The target is a DUF3303 domain-containing protein from Mycobacteriaceae.

Target sequence: MKYLVQWTLEPEGTRAAAKRFLQTGGKPPDGVTQLGRWFGLNGSGCSVVEAADPKGVFSLVSEWQEFMQISATPVLEDDEAGEILAKLYG

Starting minibinder sequence: SELDFDVDELTVEEMKRKLRVMRRVVKERLDEGTMAYKFLIIPIDFILDLHDFYMEKKGNMSEEQRRNMVAWMRQELRDALELLKEELAH

Predicted structure:
Amino acid sequence: MKYLVQWTLEPEGTRAAAKRFLQTGGKPPDGVTQLGRWFGLNGSGCSVVEAADPKGVFSLVSEWQEFMQISATPVLEDDEAGEILAKLYG
Amino acid sequence: SELDFDVDELTVEEMKRKLRVMRRVVKERLDEGTMAYKFLIIPIDFILDLHDFYMEKKGNMSEEQRRNMVAWMRQELRDALELLKEELAH
């Protein structure tokens, strides 16, 4: 399953979050594959990750929740969504 | 209606009970092959798994982590409840 991870840096957490990122490189936990990560120029950002077990996603998100507002939700790719839409409207 | 509850008033324990009710309603009222079923059952099961993770790990979380985990569960539940209500109104 793929997940959209989204965050917003709060001013008070920015220094601590930057320090943690420099220490860890933002490496995902075992069992979680990061497919992409984008830092927004407004202090927000997102990544897409893939994991067979959502526990890895929960661990990833909870680790960063000390520093920022961050969450994740399951997502579908275009071909998966298009297949469903074609069954309903095709 | 058993779906008429205020998400903002729920305790963490009550969230699990409401998610179980929502899951049962999806399985009883929606066809397994529909987009609506998939878009509801996947997030509901994700939140149930997140709740189990929270209950297992909360003793090792900071107060800020616990607050953010609960807010995450609450927002995911709110979104799923809105979608379920929209589907049942048809």

Every structure and every effect on binding described here is computed, not measured in an experiment.

## Candidate 1: positions 38, 56 and 72

Given K38->V + E56->Q + W72->M, the starting binder will likely bind the target worse. Originally, W72 on binder helix 3 rests against target F58, V61, S71 and A72 and hydrogen-bonds to the A72 backbone, while K38 and E56 on helix 2 make little or no contact. The variant cannot be placed reliably on the target, so its contacts offer no explanation. The start remains the incumbent.

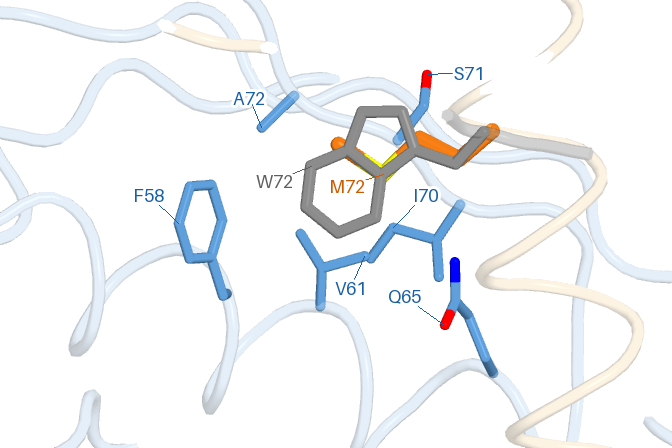
W72->M near target F58, V61, S71 and A72, with the old side chain gray, the new one orange and target residues blue. Dashes in these pictures mark polar contacts in a single prediction; the discussion ignores those that don't recur across predictions.

## Candidate 2: positions 53, 69 and 72

Predicted affinity for F53->L + M69->L + W72->F is compromised. In the incumbent, F53 on helix 2 meets target F58 and S59, and M69 on helix 3 meets target S62 and Q65. All the replacements stay hydrophobic, yet no dependable binding pose emerges, and none of them can be blamed individually.

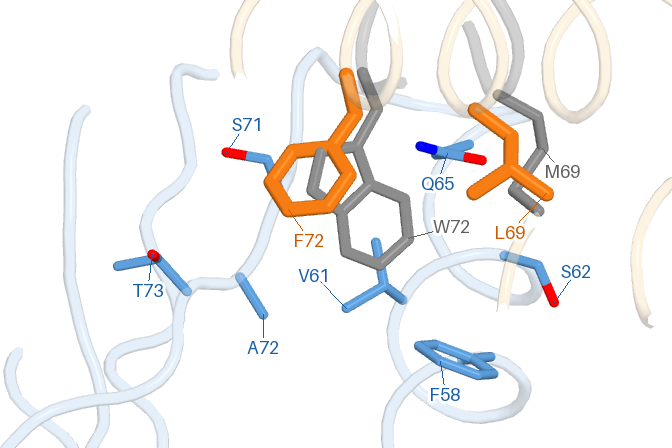
W72->F + M69->L laid onto the earlier design's pose, near target F58, S62, Q65 and A72.

## Candidate 3: position 64

Following E64->K, the modelled complex is far more stable. The glutamate on binder helix 3 only grazes target Q65 and E66. Lysine forms a salt bridge with target E10, lies against E66 and hydrogen-bonds to its backbone. Reversing the charge probably turns repulsion from this acidic patch into attraction. This candidate becomes the incumbent.

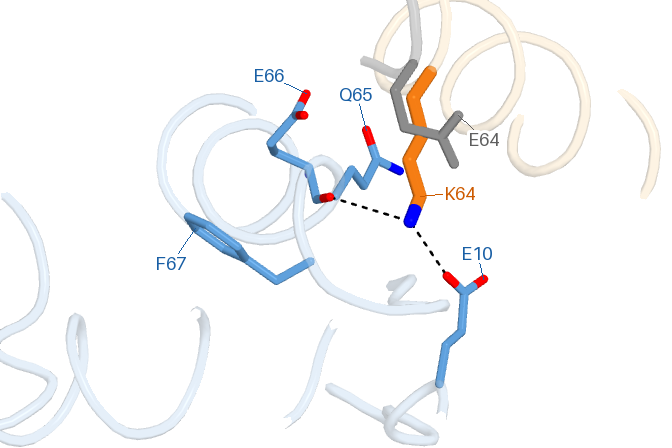
E64->K beside target E10, Q65, E66 and F67.

## Candidate 4: position 76

E76->D makes predicted binding weaker. On binder helix 3, glutamate hydrogen-bonds to target T73, whereas aspartate loses that bond and merely brushes target A72. The shorter side chain may leave its charge without a good partner. A new contact between binder F46 and target P54 does not compensate.

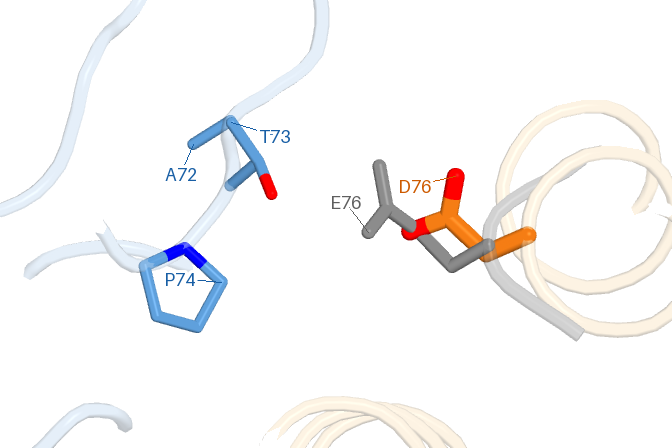
E76->D beside target A72, T73 and P74.

## Candidate 5: position 69

The M69->R variant's computed affinity falls sharply. The incumbent's methionine on helix 3 leans on target Q65, but the variant has no trustworthy pose to compare. One possibility is that a long, charged side chain fits poorly where a nonpolar one sits.

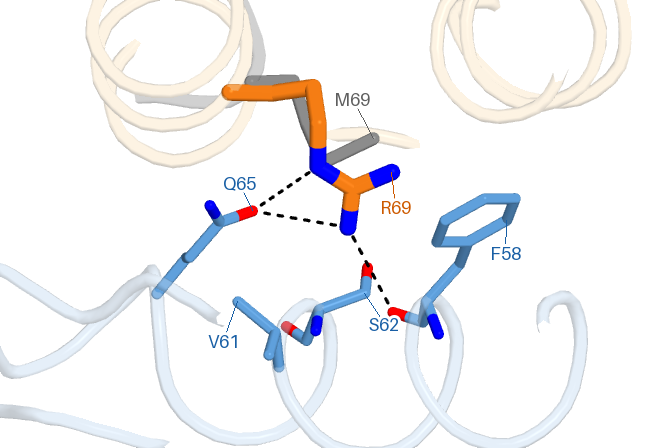
M69->R near target F58, V61, S62 and Q65.

## Candidate 6: position 43

Carrying P43->A, the modelled complex appears more stable than the incumbent. Proline has no lasting target contact, and alanine only skims target P74. Nearby, binder M35 gains contacts with target E80 and E83, and binder F39 with P74, while binder K38 loses a salt bridge to E80 and F46 leaves target T73.

Proline lacks the backbone NH that helices use for hydrogen bonding, so alanine may let helix 2 settle into a better shape. The new incumbent carries E64->K + P43->A.

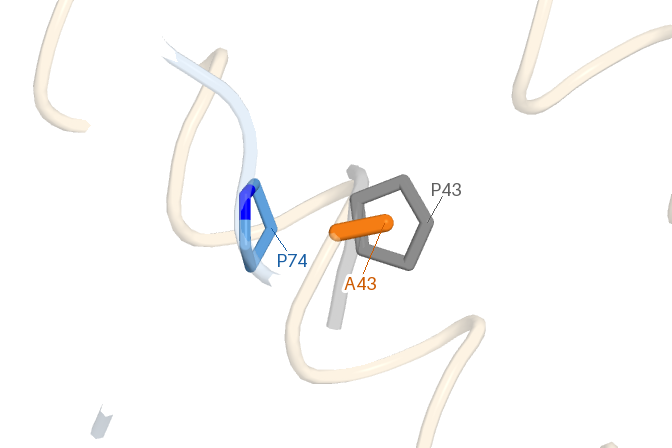
P43->A beside target P74.

## Candidate 7: positions 76, 83 and 87

With E76->N + L83->F + E87->V, the binder is expected to bind better. All three sit on helix 3. N76 keeps a hydrogen bond to target T73 and adds one to the A72 backbone, plausibly because an amide can donate as well as accept. F83 settles against target I84, which leucine hardly reaches. V87 gives up a salt bridge to target K87 but stays against L88.

The larger ring and the nonpolar valine may suit this hydrophobic stretch, though the credit cannot be divided. All three replacements join the incumbent.

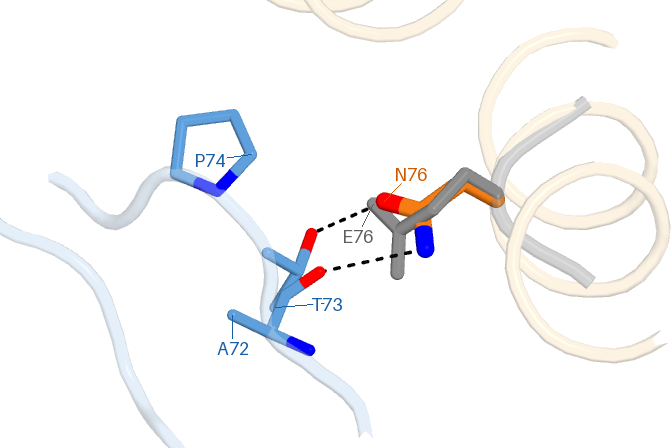
E76->N beside target A72, T73 and P74.

## Candidate 8: position 53

For F53->N, predicted affinity is reduced. The ring on binder helix 2 spans target F58 and S62, while asparagine retains only F58. Binder N68 also loses a hydrogen bond to the target M68 backbone. A small polar group is probably a poorer cover for this aromatic patch.

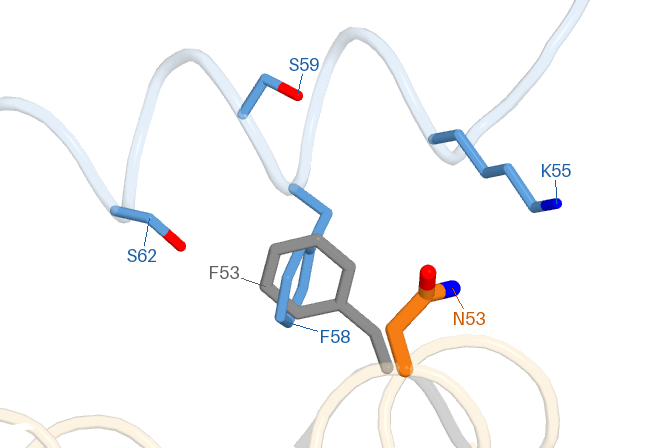
F53->N near target K55, F58, S59 and S62.

## Candidate 9: position 50

After L50->F, the complex is predicted to be far less stable. Either side chain on helix 2 touches target F58, so the direct contact does not explain the drop. Elsewhere, binder F39 loses target V75 and binder N68 loses its bond to target M68, although binder M69 gains target S62. The bulkier ring may be nudging the helices out of position.

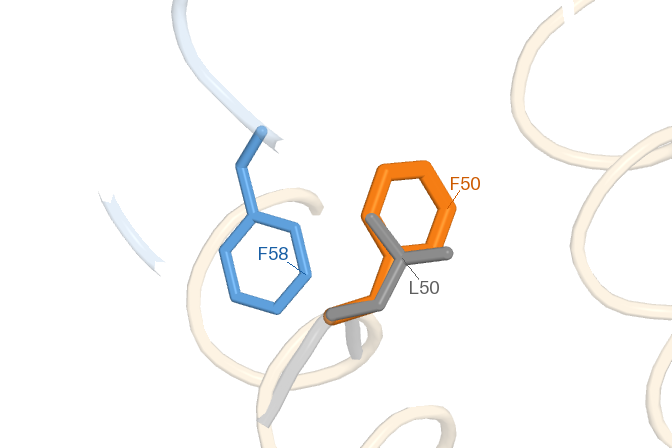
L50->F beside target F58.

## Candidate 10: positions 42, 49 and 87

I42->V + D49->N + V87->L weakens computed binding. On helix 2, isoleucine 42 reaches target M1 and P74, but valine reaches only M1. Binder positions 49 and 87 keep their respective target partners, F58 and L88, amid some shuffling of other contacts. Thinner packing at P74 is a plausible cause, though it is not tested alone.

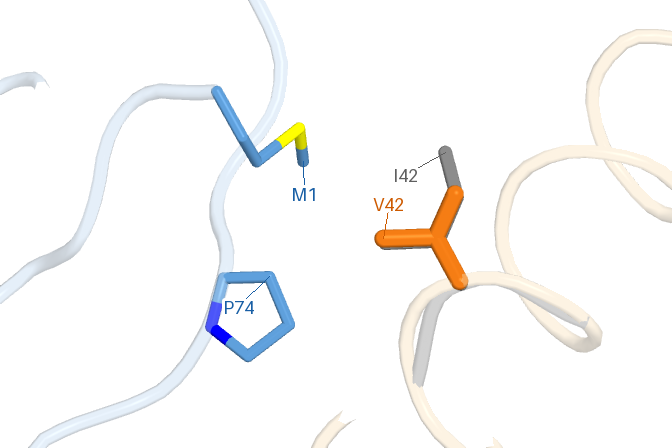
I42->V beside target M1 and P74.

## Candidate 11: positions 35, 39 and 43

The M35->L + F39->L + A43->G variant's predicted affinity drops steeply. Along binder helix 2, position 35 loses target L76, position 39 loses target P74 and V75, and glycine gives up alanine's light touch on P74. Reduced coverage of this nonpolar surface and a more flexible helix could both contribute.

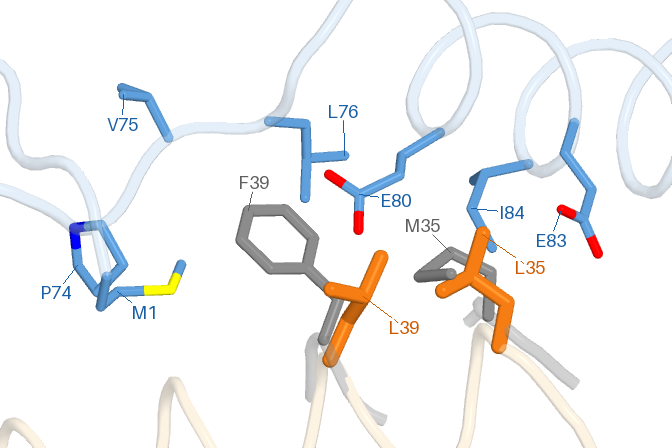
M35->L + F39->L near target P74, V75, L76, E80, E83 and I84.

## Candidate 12: position 87

With V87->F, the modelled complex looks less stable than the incumbent. Valine, near the end of helix 3, contacts target L88, and phenylalanine extends to I84 and K87 as well. However, neighbouring binder E86 loses its hydrogen bond and packing with target Y89. The extra bulk may disturb more than it adds.

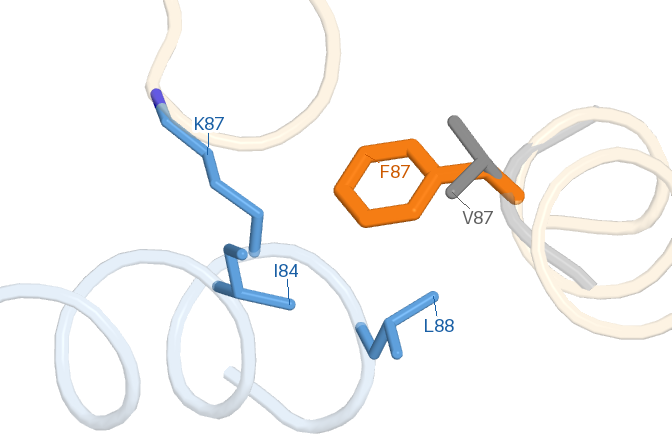
V87->F beside target I84, K87 and L88.

## Candidate 13: positions 39, 62 and 83

If the binder receives F39->L + S62->N + F83->I, it is expected to bind far worse. L39 again loses target P74 and V75. In the binder's loop, N62 drops serine's hydrogen bond to target E66, and on helix 3, I83 no longer holds target I84. F39->L now features in two large declines, which suggests that the ring matters, but neither candidate isolates it.

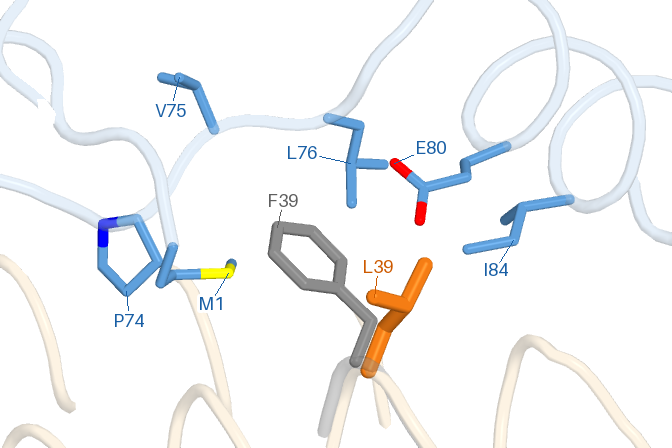
F39->L near target P74, V75, L76 and I84.

## Candidate 14: positions 49, 64 and 87

Computed affinity for D49->F + K64->H + V87->F is severely compromised. Binder position 49 shifts from target F58 to P54 and K55, and binder F46 also loses F58. Histidine, usually uncharged, makes a hydrogen bond to target E10 in place of lysine's salt bridge. V87->F is already unfavorable alone, and the lost charge and disturbed packing around F58 may deepen the decline.

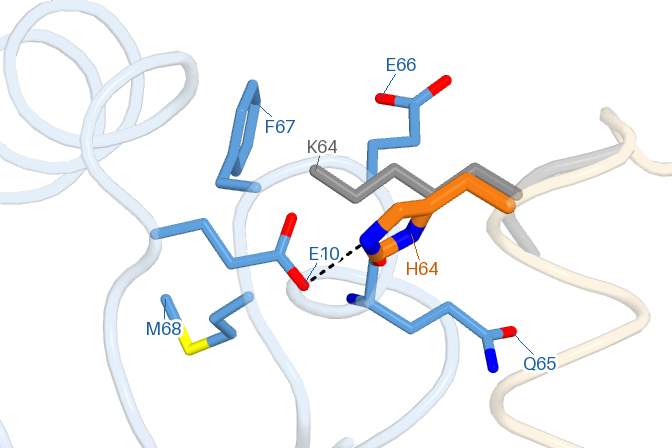
K64->H near target E10, Q65, E66 and M68.

## Candidate 15: position 46

Following F46->Y, the modelled complex is about equally stable. F46 on helix 2 nestles among target Y3, P54, F58, A72, T73 and P74. Tyrosine keeps nearly all of this and hydrogen-bonds to the A72 backbone, but binder F39 loses target V75 and binder I42 loses P74. The changes may roughly cancel, and the incumbent keeps F46.

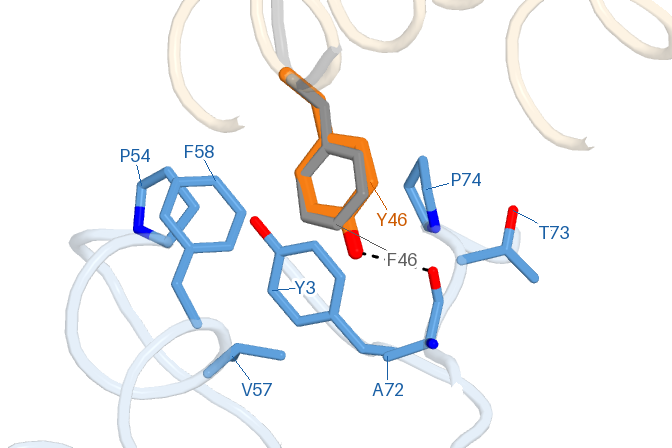
F46->Y among target Y3, P54, F58, A72, T73 and P74.

## Candidate 16: position 46 again

F46->H makes predicted binding weaker. Histidine also hydrogen-bonds to the target A72 backbone, but packs only against Y3 and P74. Binder N76 loses its own bond to A72. Read alongside tyrosine, this suggests that the site depends more on a large, mostly nonpolar ring than on a hydrogen bond.

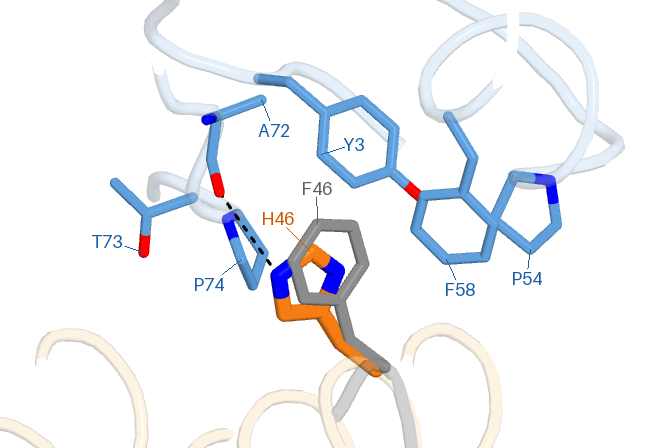
F46->H among target Y3, P54, F58, A72, T73 and P74.

## Candidate 17: position 68

The N68->Q variant's computed affinity is roughly maintained. Asparagine on helix 3 hydrogen-bonds to the backbone of target Q65 and M68. The longer glutamine keeps those bonds, adds one to the target I70 backbone and touches Q69. Binder K64 and Q65, however, both slip off target E66, perhaps offsetting the gain. N68 stays.

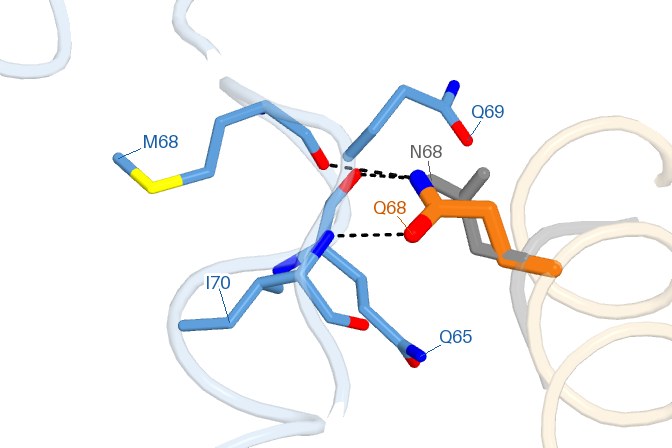
N68->Q beside target Q65, M68, Q69 and I70.

## Candidate 18: position 72

Carrying W72->V, the modelled complex appears about as stable as the incumbent. Valine touches only target S71, giving up F58, V61 and A72. Its neighbours may compensate: binder N68 rearranges its hydrogen bonds to include the target I70 backbone, and binder M69 reaches target S62.

The incumbent keeps W72, but its broad contacts evidently do not make it essential here. The declines in candidates 1 and 2 therefore cannot simply be assigned to losing tryptophan.

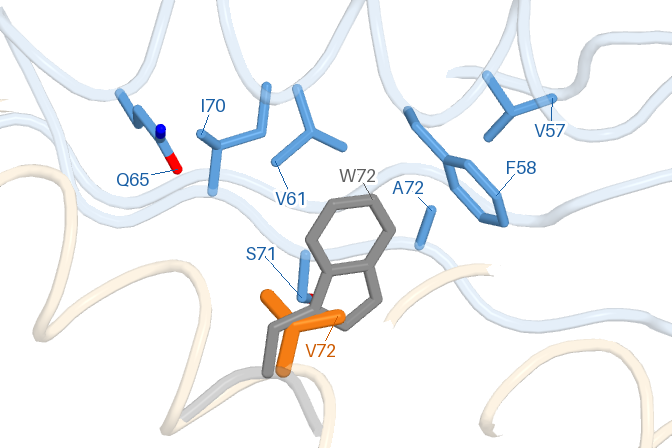
W72->V near target F58, V61, S71 and A72.

## The final design and what the target favors

The best design overall is candidate 7, which carries P43->A + E64->K + E76->N + L83->F + E87->V. It is predicted to bind far better than the start, and its interface is modelled with confidence.

Final sequence: SELDFDVDELTVEEMKRKLRVMRRVVKERLDEGTMAYKFLIIAIDFILDLHDFYMEKKGNMSEKQRRNMVAWMRQNLRDALEFLKEVLAH

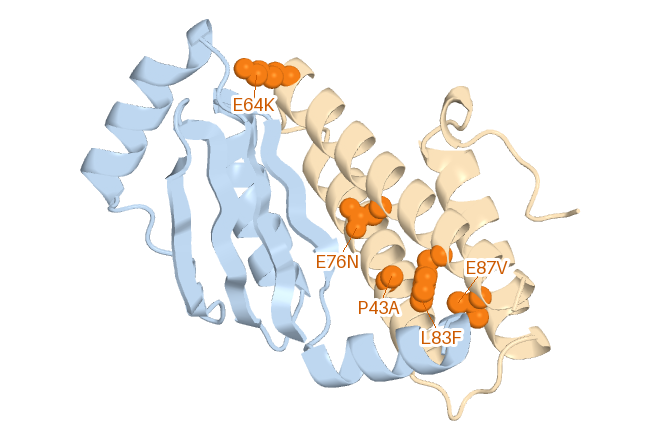
The final complex, with the target pale blue, the binder pale orange and side chains that differ from the start as orange spheres.

On binder helix 2, the predictions favor a closely fitted, largely hydrophobic face. M35, F39 and I42 together cover target M1, P74 to L76 and I84, although the evidence for keeping them comes from combined replacements. Position 43 does better with alanine than proline. Around target F58, the preferred set is phenylalanine or tyrosine at 46, leucine at 50 and phenylalanine at 53.

On helix 3, the clearest preference is lysine at 64, facing target E10 and E66. Either amide serves at 68 for bonding to the target backbone, methionine suits 69, and 72 accepts valine as well as tryptophan. N76, F83 and V87 are favored as a group, combining hydrogen bonds to target A72 and T73 with nonpolar packing against I84 and L88.

The predictions argue against glutamate at binder position 64, arginine at 69, aspartate at 76, and smaller polar residues at 46 or 53. They also disfavor phenylalanine at 50 or 87, where a more compact aliphatic side chain appears to fit this target better.